# A strand edge and a helix face on a THUMP domain-containing protein

The most distinctive residue of this site is a glutamate at the end of a target strand. It offers a negative charge to a binder's side chains and a free backbone to a binder's strand, so one small patch can be approached in two ways.

The target is a THUMP domain-containing protein from Methanobacterium, and the binder is a 76-residue minibinder. Structures and outcomes alike are computed: models of each complex were generated and then scored, and nothing here was measured.

Target sequence: MCTNEKFDILVMLKNHDPDELEDILSKIKDMNTSANKESQYFYIKECEVLKTLLIESNLDSKCTAHKLREDHGETVSYAVHMDGAVKTSLRCILQKVVELLDSKIKEGDSFKVVSNLRSMNLKSSEELNAAVSKEIENKLNLRCDEENPYWIVQLEVLGENTGITIFKHKNLLEMIQTH

Starting binder: MKIEIEFKFTQSFDEALKLIMKIYRVVWRLRQRIRDDDDDDDGRRRFIQLVIILHFNKSDGKVTVTIIVIITTYYR

The predicted pose of the binder on its target:
């Protein structure tokens, strides 16, 4: 009911020209060559949001997203793995966030919710963040820490689909320092 | 109403890439023309969405890929 389209990786292209898709496909070839799996698949879906591709694969999504970013912004402006994807509705987002976060947390962990509204399906990032934060506090008994959270719950609202990725704040700091 | 066109072929990746890019460039040009020619006064917009499905199989030291390209048109 809450799952509309599956995807493991969100990719945003710099210009959305044909050569950029060709570069993505070439990187997929390179990943296929270096992987030890005998059978690999990639589903590459254009999104109604401009410059956006939704990718599903049976390869590790964190590694795949990293390899797609390796051109230093020449083709890909943004690539991130998704822990989950749901239909764009508050109910579905709340349910999935709690499910995903519950599998990762330890007692005493703090969190912060951030969201990117890449389409107008939801009106307010602040209202979305507040609603999700309240649900996390109520269901998982965690505290929100706007300054120094342990977990970042990131939402990517992409038309009728919303991607969810949950990662440690220290990982974001490490990523910024290396780029 | 949703209209889907499907292309399916099994080839080496280099041949597959050539075919995918030929299809994509056609879709890309059509998308530009639809944007320029859309006269829908009720605010509805026509979209073309592309889905590329790649299945790689490694056998006998050889890699083959099965490709499905789906082109969907719809109004939003």
């Amino acid at each position: 009911m809450c799952t509309n389209e599956k995807f493991d990786i969100l990719v945003m292209l710099k210009n959305h020209d044909p050569d950029e898709l060709e570069d993505i496909l070439s990187k997929i070839k390179d990943m296929n060559t270096s992987a030890n799996k005998e059978s690999q698949y990639f589903y590459i879906k254009e999104c109604e949001v401009l410059k956006t591709l939704l990718i599903e694969s049976n390869l590790d999504s964190k590694c795949t997203a990293h390899k797609l970013r390796e051109d230093h912004g020449e083709t890909v402006s943004y690539a991130v793995h998704m822990d989950g994807a749901v239909k764009t509705s508050l109910r579905c987002i709340l349910q999935k966030v709690v499910e995903l976060l519950d599998s990762k947390i330890k007692e005493g962990d703090s969190f912060k919710v951030v969201s990117n509204l890449r389409s107008m399906n939801l009106k307010s990032s602040e209202e979305l963040n507040a609603a999700v934060s309240k649900e996390i506090e109520n269901k998982l008994n965690l505290r929100c820490d706007e300054e120094n959270p342990y977990w970042i719950v990131q939402l990517e609202v992409l038309g009728e689909n919303t991607g969810i990725t949950i990662f440690k704040h220290k990982n974001l700091l490490e990523m910024i320092q290396t780029h | 109403m949703k209209i889907e066109i499907e292309f399916k072929f099994t080839q080496s990746f280099d041949e597959a890439l050539k075919l995918i890019m030929k299809i994509y460039r056609v879709v890309w040009r059509l998308r530009q023309r639809i944007r320029d020619d859309d006269d829908d006064d009720d605010g509805r917009r026509r979209f073309i969405q592309l889905v590329i499905i790649l299945h790689f199989n490694k056998s006998d030291g050889k890699v083959t890929v099965t490709i499905i390209v789906i082109i969907t048109t719809y109004y939003r």

## The site and the starting binder

That glutamate is Glu46 of the target. The strand leading to it, from Gln40, pairs backbone to backbone with the binder's second strand, residues 50 to 58. Beside it, target helices present Pro18, Leu21, Glu22, Leu25, Ile28 and Lys29 to the binder's first helix. There, binder Phe13, Leu17, Ile20 and Met21 cover the greasy surface, while Asp14 pairs with Lys29 and Arg25 with Asp19 and Glu22. Tyr24 and Arg31 reach Glu46.

## Around Glu46

The first variant is Arg31→Gln, on the binder's helix. Arg31 forms a salt bridge with target Glu46. The score puts the variant level with the incumbent, which stays. Gln31 has no charge but still hydrogen-bonds to Glu46, which probably explains why so little changes.

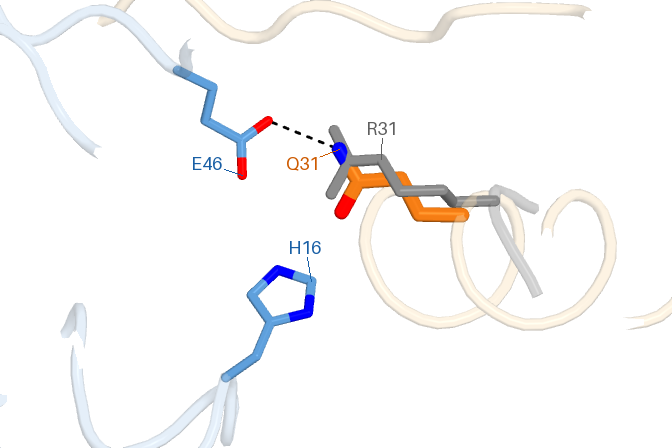
Close-up of Arg31→Gln beside target His16 and Glu46, with the old side chain gray, the new one orange and the target's residues blue. The close-ups each come from a single predicted structure, whose polar contacts are dashed; the discussion ignores those that don't recur across predictions.

Next comes Leu17→Ile + Val51→Arg. Leu17, on the helix, lies against target Glu22 and Leu25; Val51, on the strand, rests on Lys45. The pair is superior by the score, and both edits are carried forward. Ile17 keeps its predecessor's contacts. Arg51 forms a salt bridge with Glu5 and covers Tyr43 as well as Lys45. The larger side chain's wider coverage may help, though the edits were not separated.

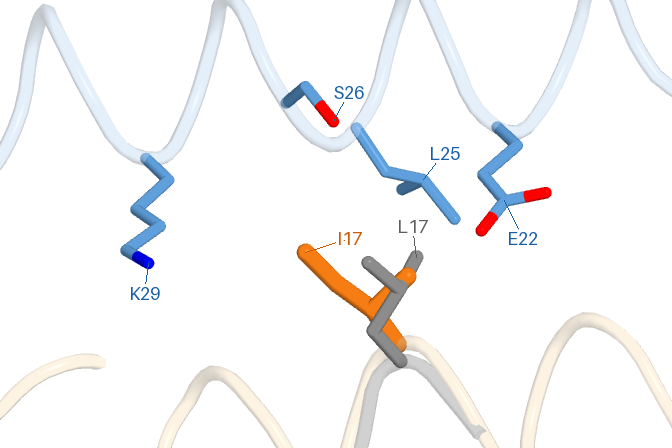
Close-up of Leu17→Ile near target Glu22, Leu25, Ser26 and Lys29.

Phe13→Met + Ile48→Lys + Gln49→Glu touches both binder elements. Phe13 contacts target Ile28 and Lys29, Ile48 only grazes Glu46, and the Gln49 side chain hydrogen-bonds to Glu46's backbone. This variant ranks lower, and the incumbent stands. Met13 keeps only Lys29, Lys48 has no steady partner, and Glu49 merely skims Glu46. Setting one negative charge near another is a plausible cost, but any of the three edits could be responsible.

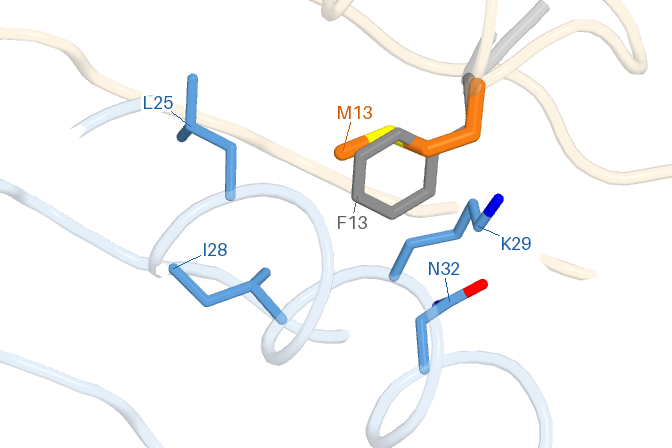
Close-up of Phe13→Met near target Leu25, Ile28, Lys29 and Asn32.

## Along the paired strands

Leu50→Gln + Leu54→Phe + His55→Leu changes three strand positions. Leu50 pairs with Glu46 through its backbone and also packs against it; Leu54 covers target Ile28 and Phe42 while pairing with Phe42; His55 sits on Tyr41. The model finds this variant less likely to bind, so none of it is kept. The backbone pairing survives, but Gln50 no longer packs on Glu46, and Phe54 moves to Leu25 and Ile44. Leu55 still meets Tyr41. The contacts do not show which edit does the harm.

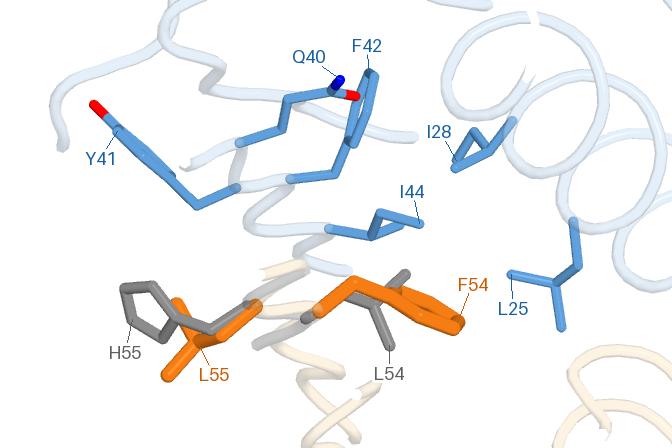
Close-up of Leu54→Phe and His55→Leu near target Leu25, Ile28, Gln40, Tyr41, Phe42 and Ile44.

Leu54→Pro tests that central position alone, where leucine contacts Ile28 and Phe42. The prediction separates it from the incumbent by nothing meaningful, and Leu54 remains. Pro54 loses Ile28 but keeps both its packing and its backbone bond with Phe42, which may be enough. Proline often disrupts strands, so this tolerance deserves caution.

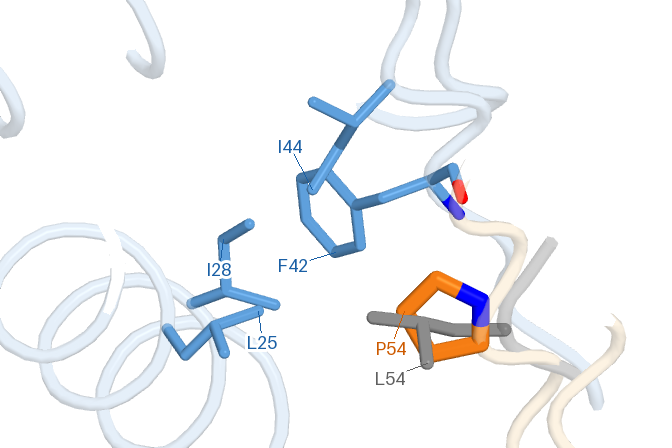
Close-up of Leu54→Pro near target Leu25, Ile28, Phe42 and Ile44.

In Arg51→His + Asn57→Arg, the old Arg51 bridges to target Glu5 and lies over Tyr43 and Lys45, while Asn57 scarcely meets Glu38 and Ser39. The two designs come out even, and the incumbent is unchanged. His51 gives up the salt bridge but still covers Tyr43 and Lys45; Arg57 finds nothing firmer than Asn57 did. Keeping that coverage may offset the missing charge pair.

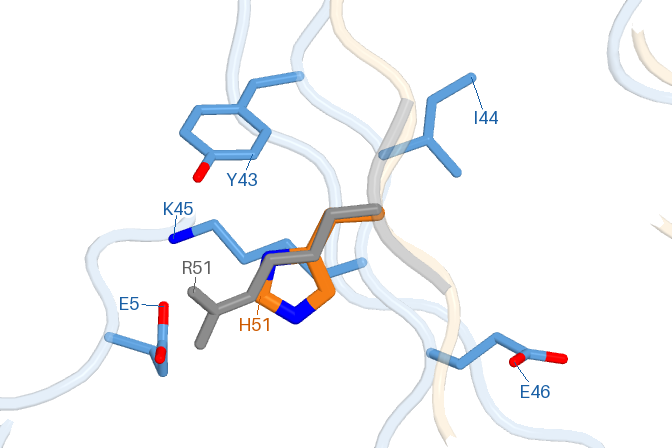
Close-up of Arg51→His near target Glu5, Tyr43, Ile44, Lys45 and Glu46.

## The far end of the strand

Lys58→Ile lies at the other end of the binder's strand. The Lys58 side chain hydrogen-bonds to the backbone of target Asn32 and Ala35 and packs on Asn32, while its own backbone pairs with Glu38. The variant comes out ahead in the prediction and becomes the incumbent. The binder settles into a shifted pose: Ile58 pairs with Gln40 and packs on Gln40 and Phe42, and Ile52 replaces Leu50 as Glu46's backbone partner. A greasy side chain probably suits Phe42 better than a charged one. This is a single edit, so the predicted gain is its own, shift included.

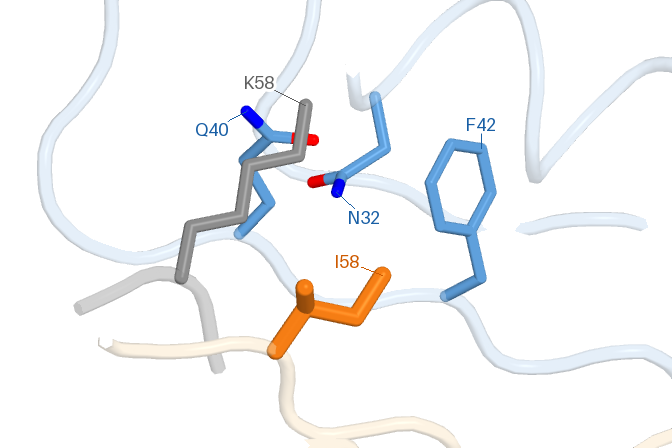
Close-up of Lys58→Ile near target Asn32, Gln40 and Phe42, with the old binder laid onto the new pose.

Ile53→Val trims a strand residue that rests on target Lys45. By the score it is a tie, and Ile53 stays. Val53 keeps the Lys45 contact, as might be expected of so small a change in size, although neighbouring Leu54 loses touch with target Leu21.

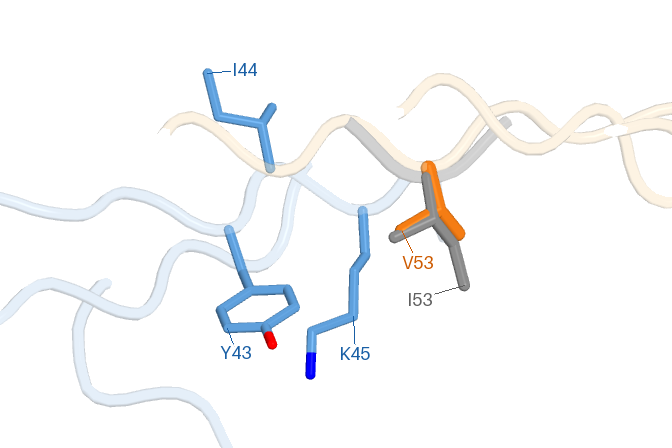
Close-up of Ile53→Val near target Tyr43, Ile44 and Lys45.

Phe13→Met + Leu54→Asp + Phe56→Gly is more drastic. In the shifted pose, Phe13 meets target Ile28, Lys29 and Asn32; Leu54 packs on Leu21 and Ile44; Phe56 packs on Leu25, Phe42 and Ile44. Even so, the variant ranks about level, and the incumbent holds. The pose moves again, returning Leu50 to Glu46. Asp54 hydrogen-bonds to Gln40, Met13 reaches Lys29 and Phe42, and Gly56 keeps only backbone pairing, with Gln40. The new pairing may compensate for lost packing, but the contacts do not fully explain the result.

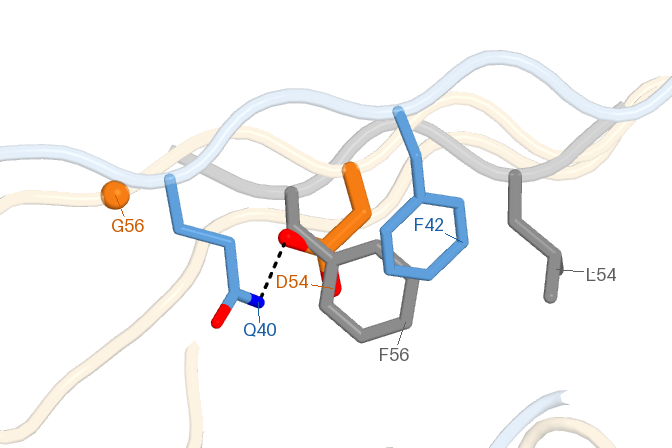
Close-up of Leu54→Asp and Phe56→Gly near target Gln40 and Phe42, with the old binder laid onto the new pose.

Phe13→Thr + Arg51→Lys + Ser59→His again spans helix and strand. Phe13 has the three contacts just described, Arg51 bridges to Glu5 and hydrogen-bonds to Glu46's backbone, and Ser59 hardly meets Glu38. The variant is inferior by the score and is set aside. Thr13 retains only Lys29, and Lys51 barely reaches Glu46. His59 gains a hydrogen bond to Glu38's backbone. The smaller Thr13 likely covers too little, but the loss at Arg51 is tangled up with it.

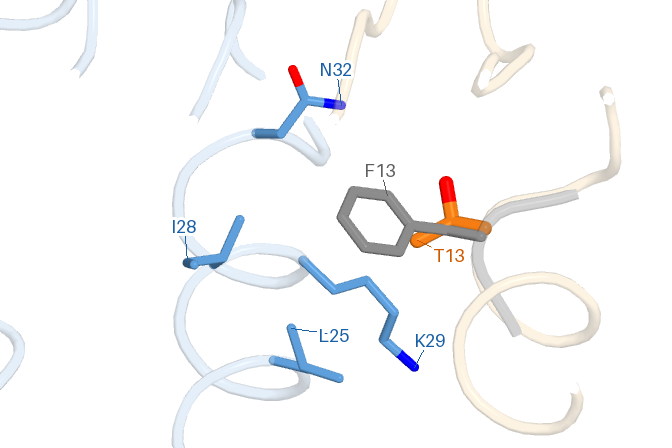
Close-up of Phe13→Thr near target Leu25, Ile28, Lys29 and Asn32.

## The helix face, with the strand's end

Met21→Leu changes a helix residue that packs on target Leu21 and Glu22. The model expects no real difference, and Met21 stays. The binder's new Leu21 keeps both contacts and adds target Leu25, while Arg25 loses its salt bridges with Asp19 and Glu22. One greasy side chain replacing another may account for the even result.

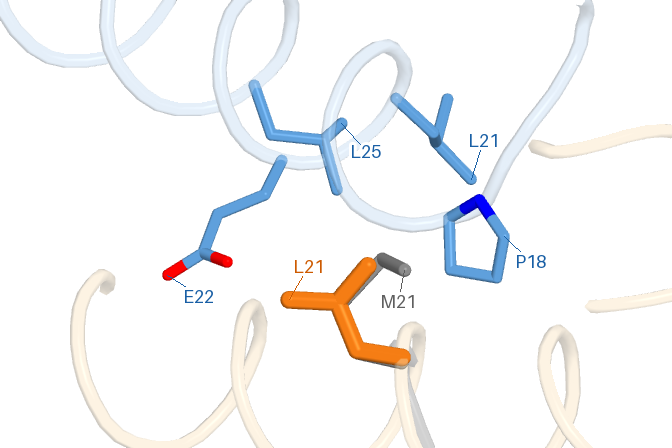
Close-up of Met21→Leu near target Pro18, Leu21, Glu22 and Leu25.

In Ile17→Lys + Trp28→Tyr, Ile17 starts against target Leu25 and Lys29, and Trp28 against His16 and Pro18. The outcome is again a near tie, with no change to the incumbent. Lys17 packs on Glu22 and Leu25 and hydrogen-bonds to Ser26; Tyr28 keeps Pro18 but not His16. A positive charge beside Glu22 is reasonable chemistry, and Tyr28 is still aromatic.

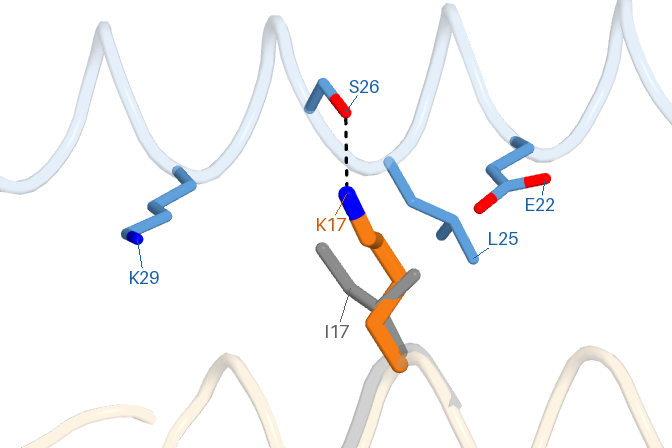
Close-up of Ile17→Lys near target Glu22, Leu25, Ser26 and Lys29.

Ile58→Met revisits the strand's end, where Ile58 pairs with Gln40 and packs on Gln40 and Phe42. The score barely distinguishes the two, so Ile58 remains. Met58 keeps the pairing and packs on Asn32 and Gln40, though not on Phe42. Both side chains are greasy, which may be what matters most.

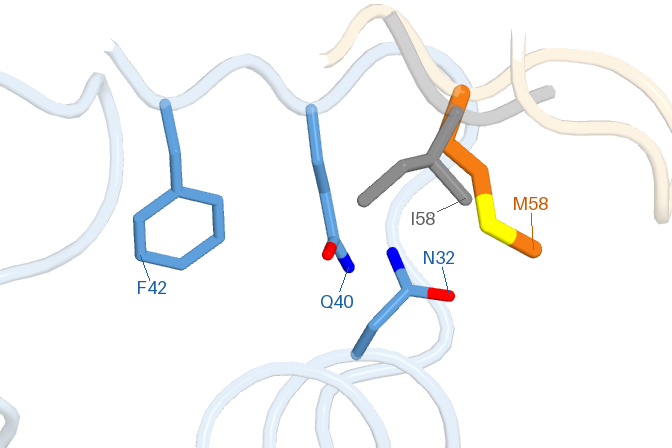
Close-up of Ile58→Met near target Asn32, Gln40 and Phe42.

Trp28→Val + Ile58→Gln alters the helix and that same strand position. Trp28 covers target His16 and Pro18; Ile58 has the contacts just given. The variant ranks lower and is dropped. Val28 scarcely meets Pro18, Gln58 only brushes Ser34 and Ala35, and the pose shifts. Lost greasy contact is the likely cause, with the blame unassigned between the two edits.

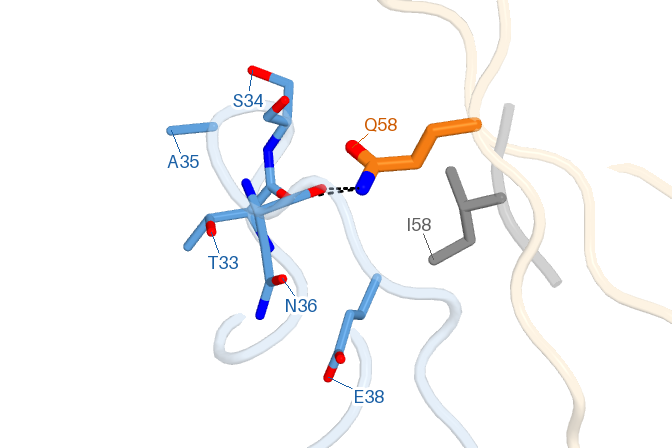
Close-up of Ile58→Gln near target Thr33, Ser34, Ala35, Asn36 and Glu38, with the old binder laid onto the new pose.

## Helix and strand together

Tyr24→Phe + Arg31→Phe + Leu54→Tyr returns to Glu46. Tyr24 packs on target Pro18 and Leu21 and hydrogen-bonds to Glu46, Arg31 bridges to Glu46, and Leu54 packs on Leu21 and Ile44. The variant falls far behind in the prediction, and the incumbent stays. Phe24 keeps only Pro18, Phe31 has no steady contact, and Tyr54 retains Leu54's contacts. Removing both polar side-chain partners of a charged glutamate is the likeliest reason, though the edits were tested together.

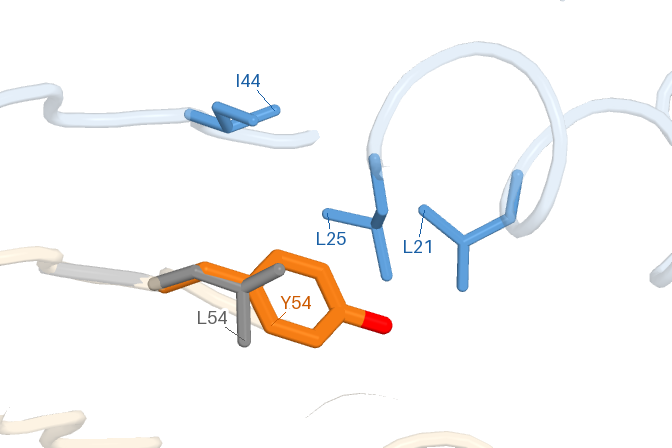
Close-up of Leu54→Tyr near target Leu21, Leu25 and Ile44.

Arg46→Ile + Phe47→Gly + Phe56→Leu joins two strand positions without steady target contacts to Phe56, which packs on target Leu25, Phe42 and Ile44. This variant is more likely to bind, by the model, and all three edits are carried forward. Leu56 keeps its packing and pairing with Phe42 and exchanges Leu25 and Ile44 for Ile28. The contacts do not explain the gain or show which edit supplies it.

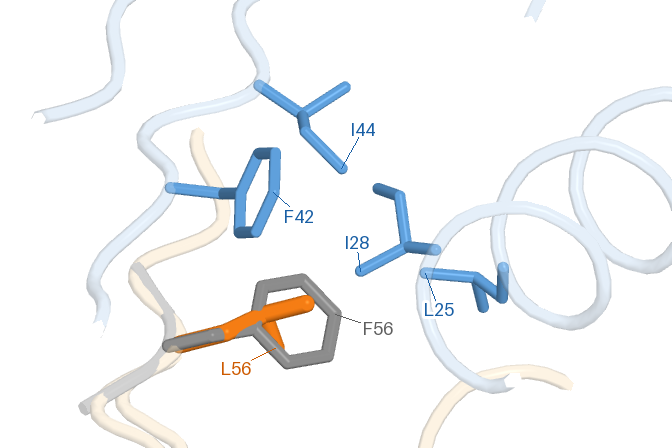
Close-up of Phe56→Leu near target Leu25, Ile28, Phe42 and Ile44.

The overall best is therefore the starting binder with Leu17→Ile, Val51→Arg, Lys58→Ile, Arg46→Ile, Phe47→Gly and Phe56→Leu. It ranks far higher than the start, by the score.

Final binder: MKIEIEFKFTQSFDEAIKLIMKIYRVVWRLRQRIRDDDDDDDGRRIGIQLRIILHLNISDGKVTVTIIVIITTYYR

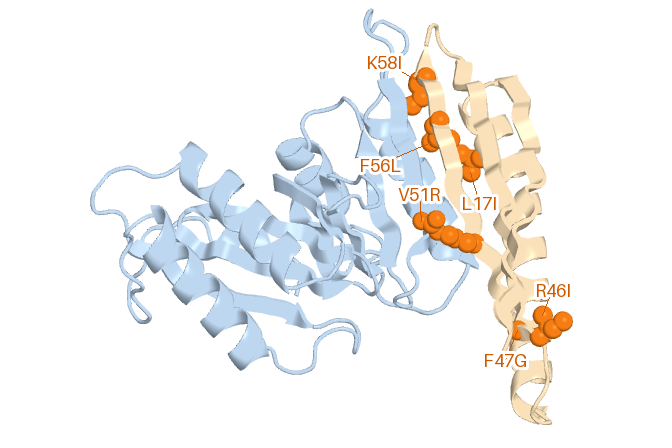
The whole final complex, with the target pale blue, the binder pale orange and the side chains that differ from the start shown as orange spheres.

## What this target wants from a binder

The predictions favor a binder strand paired along target residues 40 to 46, with a helix against Pro18 through Lys29. At the strand's far end, position 58 wants a greasy side chain: isoleucine beats lysine outright, methionine matches it, and glutamine appears only in a losing pair.

Glu46 seems to need polar partners from the helix. Glutamine can replace Arg31, but losing the polar groups of Tyr24 and Arg31 together accompanies the largest predicted drop. On the helix, position 21 accepts methionine or leucine, and position 17 tolerates isoleucine or, alongside another edit, lysine. An aromatic residue at 28 looks safer than valine. Phenylalanine at 13 is a sensible default, since no replacement ranks higher, though methionine is tolerated in one combination.

At position 51, arginine or histidine looks preferable to lysine, with the doubt that comes from joint edits. Position 54 is hard to read: proline alone is tolerated, while other changes came in groups with mixed results. Leucine at 56 belongs to the best design, but its own contribution is unproven. The things to avoid are stripping Glu46 of its polar partners, placing a polar side chain at 58, and shrinking several packing residues at once.